Designing a minibinder against the addiction module toxin RelE from Gammaproteobacteria

Target sequence: MAEKRRVTQTLTFKKALKKLKSNQKKDLDKAVNTLLENPLMGKQKKGDLSDLRVHKFTMAKQLTLLGYKYEDGELVLRLITFGSHNIMGVC

Starting binder: MSLEEYRRRLDRLEERFRELEREAAKSSNEEIRETARIAMSVGLEMVQEARRRIEAGEGDGEELVRVVTEYFRQARALIEKLRRELE

Computed backbone of the complex, before any changes:
Amino acid sequence: MAEKRRVTQTLTFKKALKKLKSNQKKDLDKAVNTLLENPLMGKQKKGDLSDLRVHKFTMAKQLTLLGYKYEDGELVLRLITFGSHNIMGVC
Amino acid sequence: MSLEEYRRRLDRLEERFRELEREAAKSSNEEIRETARIAMSVGLEMVQEARRRIEAGEGDGEELVRVVTEYFRQARALIEKLRRELE
Repeated sequence: MAEKRRVTQTLTFKKALKKLKSNQKKDLDKAVNTLLENPLMGKQKKGDLSDLRVHKFTMAKQLTLLGYKYEDGELVLRLITFGSHNIMGVC
Repeated sequence: MSLEEYRRRLDRLEERFRELEREAAKSSNEEIRETARIAMSVGLEMVQEARRRIEAGEGDGEELVRVVTEYFRQARALIEKLRRELE
């Protein structure tokens, strides 16, 4: 029996989402669906931040970082960060 | 600019990310605390990668420092906005 995962959007995430154009929203939706299928794929942060993960994806041809937490079947979407510089690829 | 000057600027940026998070950690609002934690984590990794590239002679040091500085400013502005709205 497959259990459905819950998705919670923080205010920060909702504000970022509201500013996106249609094509950006489509790419973000695909990334969130990918996380729902595999919530542990994002890079886990260390130390005090071990409950946080960052998922890298392409949104309208820009490298984009999605900060989130996953615990007990709940995916909490917290932060979208994007930029044109490849230094973000290590995050 | 010299390697030592880039190192000093990156050290200062790391301190500013940590200070931003320390101040946000005082908030009773979980979203403010958690947003600052993620922003600091991303920012510190950018600082560390900028250091690595500068030490290895990879890329343009001035551009690397500028990019990390710009991210810090965006993170600070976001946290300040959240404080005004949620505190």

All structures and outcomes below are computed predictions, and none has been confirmed by experiment.

1. R37→K/R53→W/V67→N/L78→N. In the starting binder, R37 rests against target L49, R53 hydrogen-bonds to target N86 and touches I87, and V67 and L78 lie against target H85 and T12, respectively. With these mutations in place, the target is predicted to be engaged far worse than by the starting design. No reliable pose emerges, so the cause can't be traced, and the starting design remains the current lead.

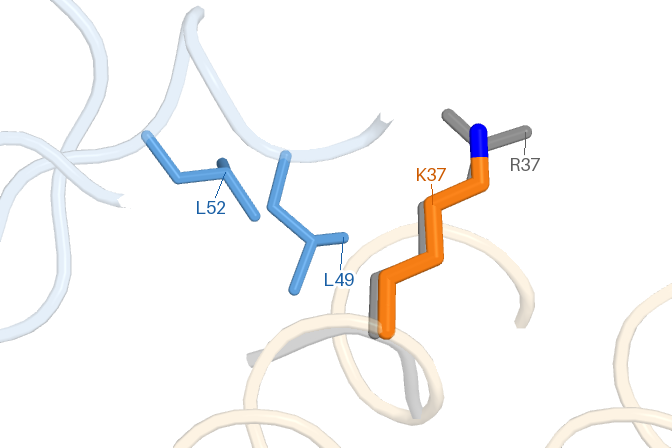
R37→K overlaid on the earlier pose near target L49 and L52, with the old side chain gray, the new one orange and target residues blue. Each close-up shows one of several predicted models, with close polar atoms joined by dashes; the text goes by what most predictions agree on, which may be fewer bonds.

2. E30→L/E31→R/E45→R/M46→V. Binder E30 grazes target K69 and R78, while E31 hydrogen-bonds to target L11 and T12. Binder E45 forms a salt bridge with target K45, and M46 touches target M88. Relative to the current lead, these mutations make the predicted interaction much weaker. The binder's placement is uncertain, but losing three acids and gaining two arginines plausibly suits this lysine-rich target poorly.

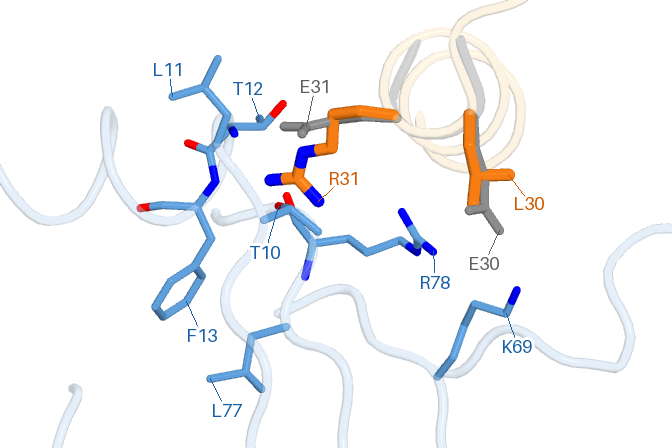
E31→R/E30→L overlaid on the earlier pose, with target T10, L11, T12, K69 and R78.

3. A25→V/E45→V/V67→E. Binder A25 has no steady contact, E45 pairs with target K45 and touches C91, and V67 meets target H85. In this variant, modelled binding is much weaker than in the current lead, and there is no trustworthy pose. Removing the salt bridge may contribute, though nothing isolates it.

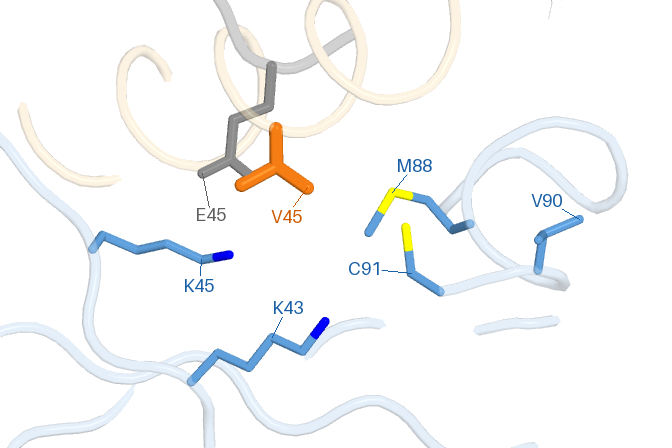
E45→V with target K43, K45, M88, V90 and C91.

4. T35→M/R37→Y/V67→E/Y71→L. Binder T35 hydrogen-bonds to target T12, while R37, V67 and Y71 lie against target L49, H85 and T81, respectively. The predicted verdict is strongly beneficial, and this becomes the current lead. The pose shifts: binder M35 reaches target L79, Y37 lies on target K45, L49 and V54, and L71 meets target G83. Binder E67 hydrogen-bonds to target S84 and N86, while E31 lets go of target T10 and L11. Added hydrophobic contact with the target's strands, plus a polar anchor, probably explains the gain. V67→E was also in design 3, so it is no guarantee by itself.

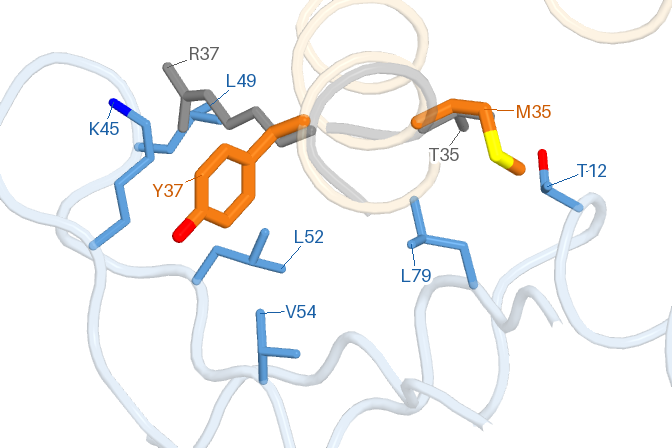
R37→Y/T35→M, with the old binder overlaid on the new pose, near target K45, L49, V54 and L79.

5. E34→D/G61→P/L78→I. Binder E34 forms salt bridges with target K69 and R78 and touches L49, L52 and L79, whereas binder G61 and L78 have no steady partners. With these mutations, predicted engagement is far worse than with the current lead, so they are dropped. D34 keeps both bridges but loses target L49 and L79, and I78 finds target F82. Binder E45 and M46 come off target L63. Thinner packing may be responsible, or the proline may disturb the binder's third helix.

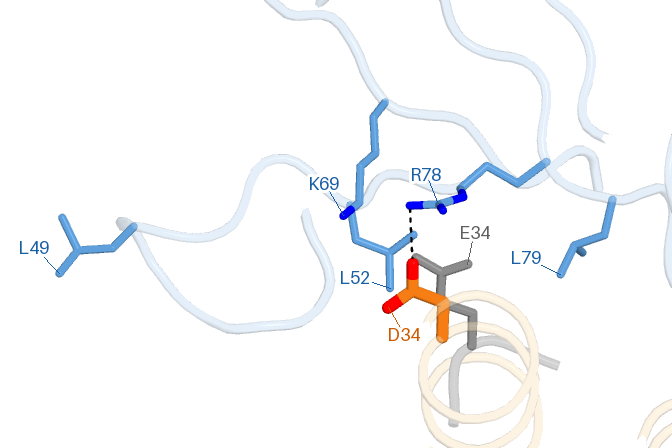
E34→D with target L49, L52, K69, R78 and L79.

6. E31→N/Y37→A/A39→Q/R53→I. Binder E31 hydrogen-bonds to target T12, and Y37 covers target K45, L49 and V54. Binder A39 brushes target T81, and R53 hydrogen-bonds to the backbone of target N86. Relative to the current lead, the computed interaction is much weaker. No dependable pose is found, though losing both the aromatic ring and the arginine's hydrogen bond is a plausible cause.

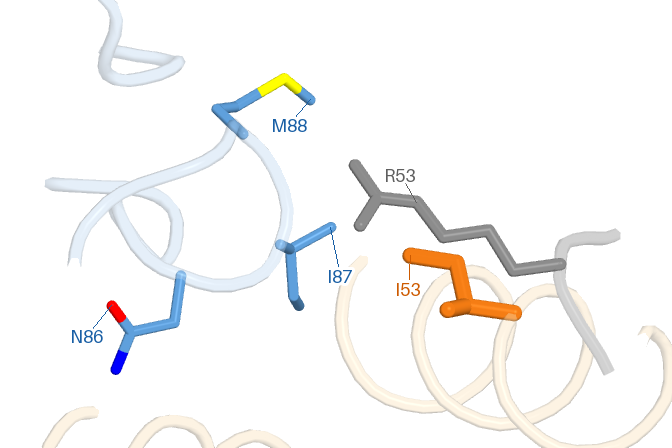
R53→I with target N86, I87 and M88.

7. E31→T/E34→D/I38→M. Binder E31 hydrogen-bonds to target T12, E34 pairs with target K69 and R78, and I38 sits on target L65, L79, I80 and T81. In this variant, predicted binding is stronger than in the current lead, which it replaces. T31 makes only glancing contact. D34 now bridges target K45 and R78 and hydrogen-bonds to S50, while M38 spreads over target L52, L65, L66, G67, L79 and T81. Flexible methionine probably fits the strand surface better than branched isoleucine, especially where target G67 leaves room. Design 5 also had D34, so any benefit from it seems to depend on context.

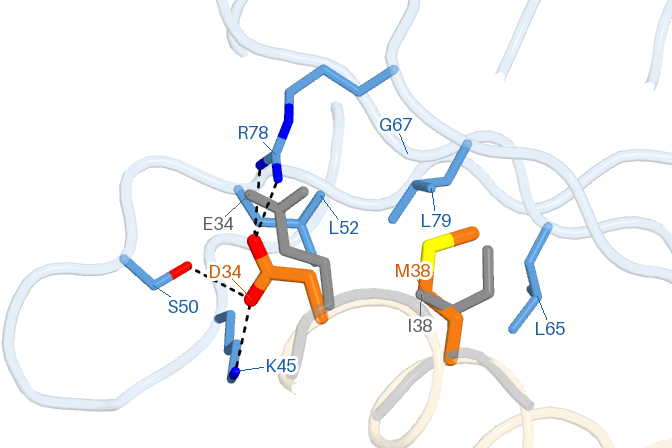
I38→M/E34→D with target K45, S50, L52, L65, G67, R78 and L79.

8. S41→G/R53→G/L64→A/E67→L. Binder S41 and L64 skim target L65 and I87, respectively. Binder R53 hydrogen-bonds to the backbone of target I87, and E67 to target S84 and N86. The predicted verdict is detrimental, so the current lead stays. G53 and A64 have no steady contact, and L67 only grazes target N86. The lost hydrogen bonds likely matter, and two glycines may also loosen the binder's second helix.

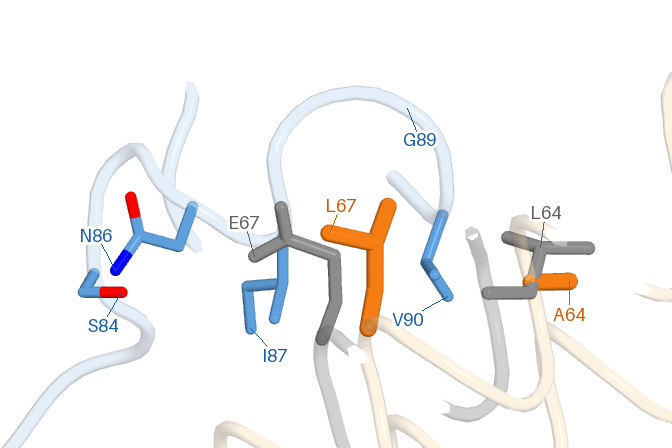
E67→L/L64→A with target S84, N86 and I87.

9. E30→Q/D34→E/M38→I/M46→F. Binder E30 sits near the like-charged target D51, D34 bridges target K45 and R78, M38 covers the strands, and M46 lies on target G83, S84, I87 and M88. With these mutations, the target is predicted to be engaged far worse than by the current lead. E34 loses target K45 and S50 and itself approaches D51, while I38 loses target L52, L66 and G67. F46 adds target L63, but binder V42 loses it. Undoing two mutations from design 7 probably accounts for some of the drop.

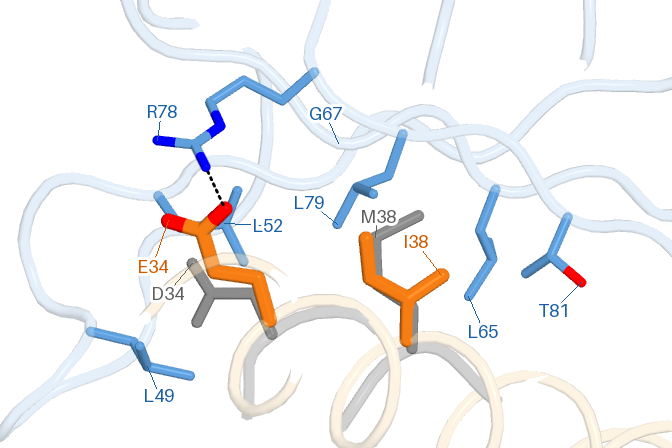
M38→I/D34→E with target L49, L52, L65, G67, R78, L79 and T81.

10. E45→D/A50→K/E63→R. In the current lead, binder E45 pairs with target K56 and leans on L63, while A50 and E63 only brush target I87 and N86, respectively. These mutations make the modelled interaction much weaker. The pose shifts, and D45 keeps the salt bridge but loses target L63. Binder V42 also comes off target L63 and F82. Side-chain length may matter at position 45, although the added positive charge could also be at fault.

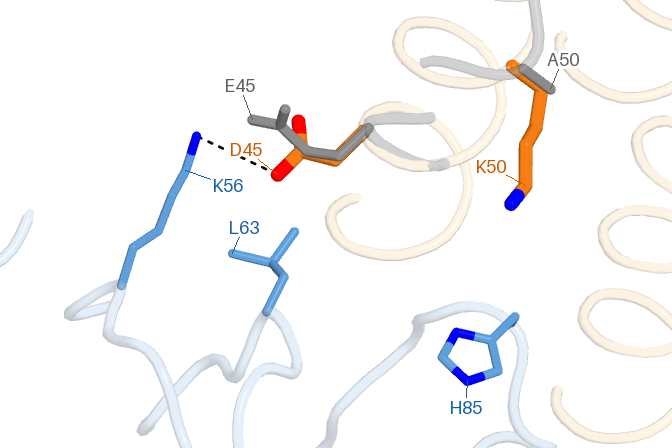
E45→D/A50→K with target K56, L63 and H85.

11. R7→L/M40→A/E45→V. Binder R7 and M40 have no steady target contacts, while E45 holds target K56 and L63. In this variant, binding is expected to be much weaker than in the current lead. V45 still touches target L63 but cannot form the salt bridge, and binder R53 releases target I87. As the only mutation at the interface, E45→V is the natural suspect, but the other two could affect the binder's fold.

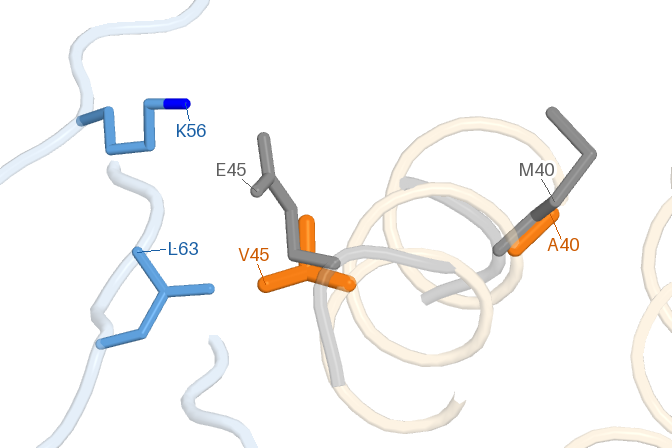
E45→V/M40→A with target K56 and L63.

12. T31→E/D34→E/Y37→F/A39→I. Binder T31 grazes target T12, R78 and L79, and D34 bonds with target K45, S50 and R78. Binder Y37 rests on target K45, and A39 skims target T81. The predicted verdict is strongly detrimental. In a shifted pose, E31 regains target T12 and F37 stays on target K45, but E34 trades its partners for target K69. Binder M35 and M38 both lose target L79, suggesting that the longer acids settle the helix where it packs less well.

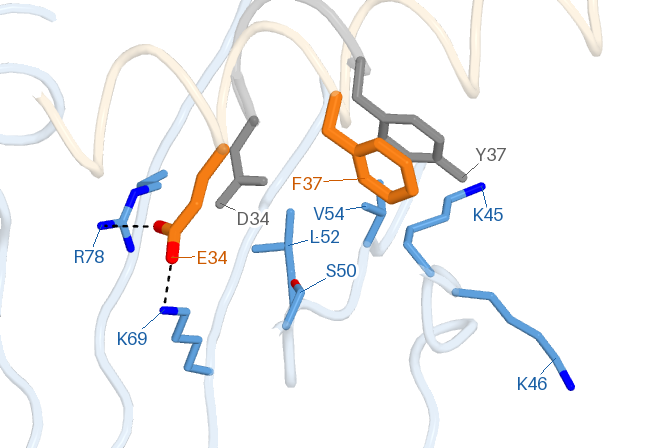
D34→E/Y37→F with target K45, S50, L52, K69 and R78.

13. E30→W/D34→Y/E49→F/L64→V. Binder E30 is near target D51, D34 bridges target K45 and R78, and E49 and L64 contact target I87, the latter only lightly. With these mutations, predicted engagement is far worse than with the current lead. No credible pose results. Replacing three acids with aromatics may cost charge pairing and crowd the interface.

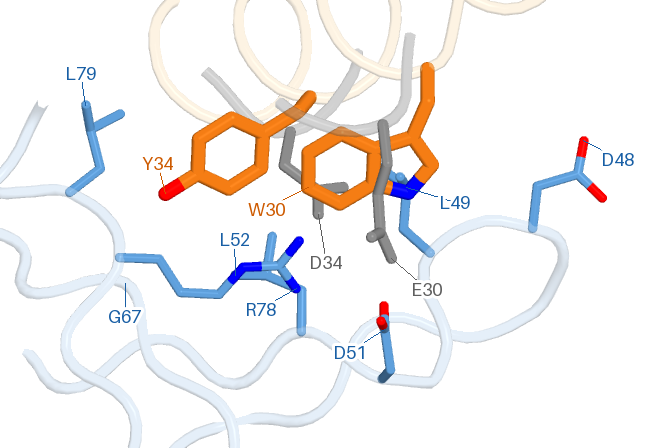
D34→Y/E30→W with target D48, L49, D51, L52 and R78.

14. A39→S/E45→N/E49→K/R53→Q. Binder A39 skims target T81, E45 pairs with target K56, and both E49 and R53 hold target I87. Relative to the current lead, the predicted interaction is much weaker. The pose shifts, N45 keeps target L63 without the salt bridge, and K49 and Q53 make no steady contact. Binder M46 also loses target G83 and I87, so this end of the helix appears to lose its hold.

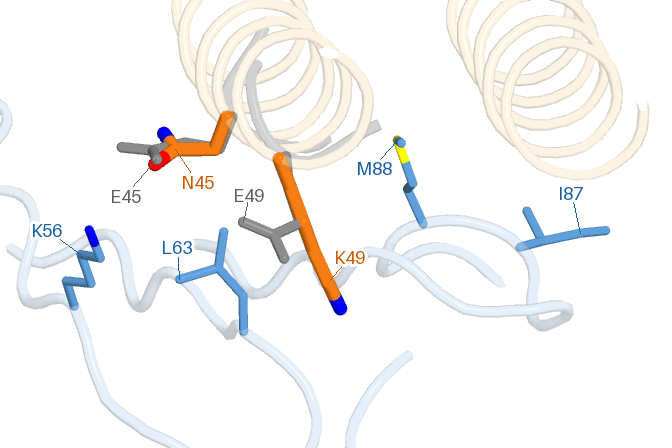
E45→N/E49→K with target K56, L63, I87 and M88.

15. D34→Y/M38→Y/M46→W/E67→N. Binder D34 bridges target K45 and R78, M38 covers the strands, M46 sits by target I87 and M88, and E67 hydrogen-bonds to target S84 and N86. In this variant, computed binding is much weaker than in the current lead. The pose shifts, and Y38 and W46 gain hydrogen bonds to the target backbone. However, the salt bridges at 34 and hydrogen bonds at 67 disappear, and binder V42 and E45 leave target L63. The large rings probably displace more than they add.

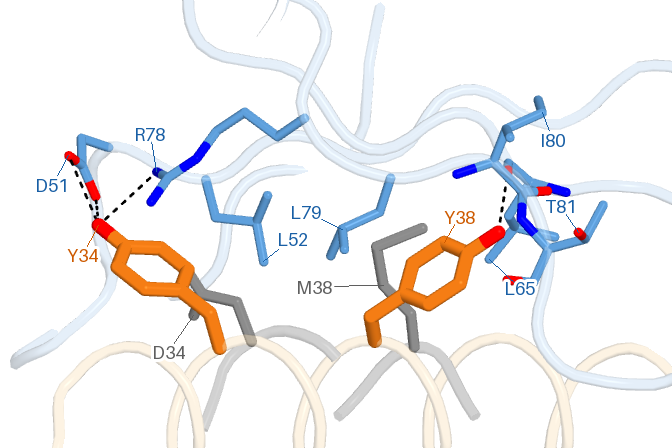
M38→Y/D34→Y with target L52, L65, R78, L79, I80 and T81.

16. D34→Q/Y37→F/A50→S. Binder D34 bonds with target K45, S50 and R78, Y37 rests on target K45, and A50 brushes target I87. The predicted verdict is strongly detrimental. F37 keeps target K45 and adds L49, and S50 of the binder has no steady partner. Neutral Q34 retains only target L52, making the lost salt bridges the likeliest explanation.

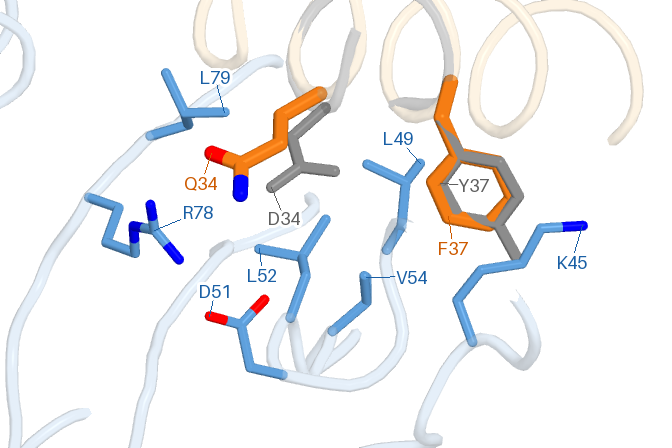
D34→Q/Y37→F with target K45, L49, L52 and R78.

The best overall is design 7, predicted to bind far better than the start and modelled with a confident interface. It carries E31→T/E34→D/T35→M/R37→Y/I38→M/V67→E/Y71→L.

Final sequence: MSLEEYRRRLDRLEERFRELEREAAKSSNETIRDMAYMAMSVGLEMVQEARRRIEAGEGDGEELVREVTELFRQARALIEKLRRELE

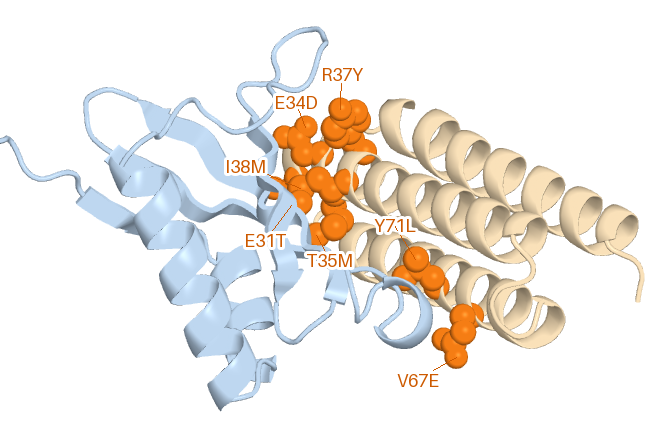
The whole final complex, with the target pale blue, the binder pale orange and side chains that differ from the start as orange spheres.

Since mutations always came in groups, each position's role is an inference. The predictions favor a hydrophobic center on the binder's second helix: flexible M38 across target L52, L65, G67 and L79, M35 on target L79, and compact V42 against target L63 and F82. Beside these, Y37 covers target K45, and M46 meets target I87 and M88.

Around that center, the predictions favor acids of particular lengths: short D34 for target K45, S50 and R78, longer E45 for target K56 and L63, and E67 for target S84 and N86. Binder E49 and R53 hold target I87, and L71 sits on target G83. They disfavor combinations that neutralize these acids, add positive charge, strip R53, or put bulky aromatics at 34, 38 or 46, even when new contacts appear.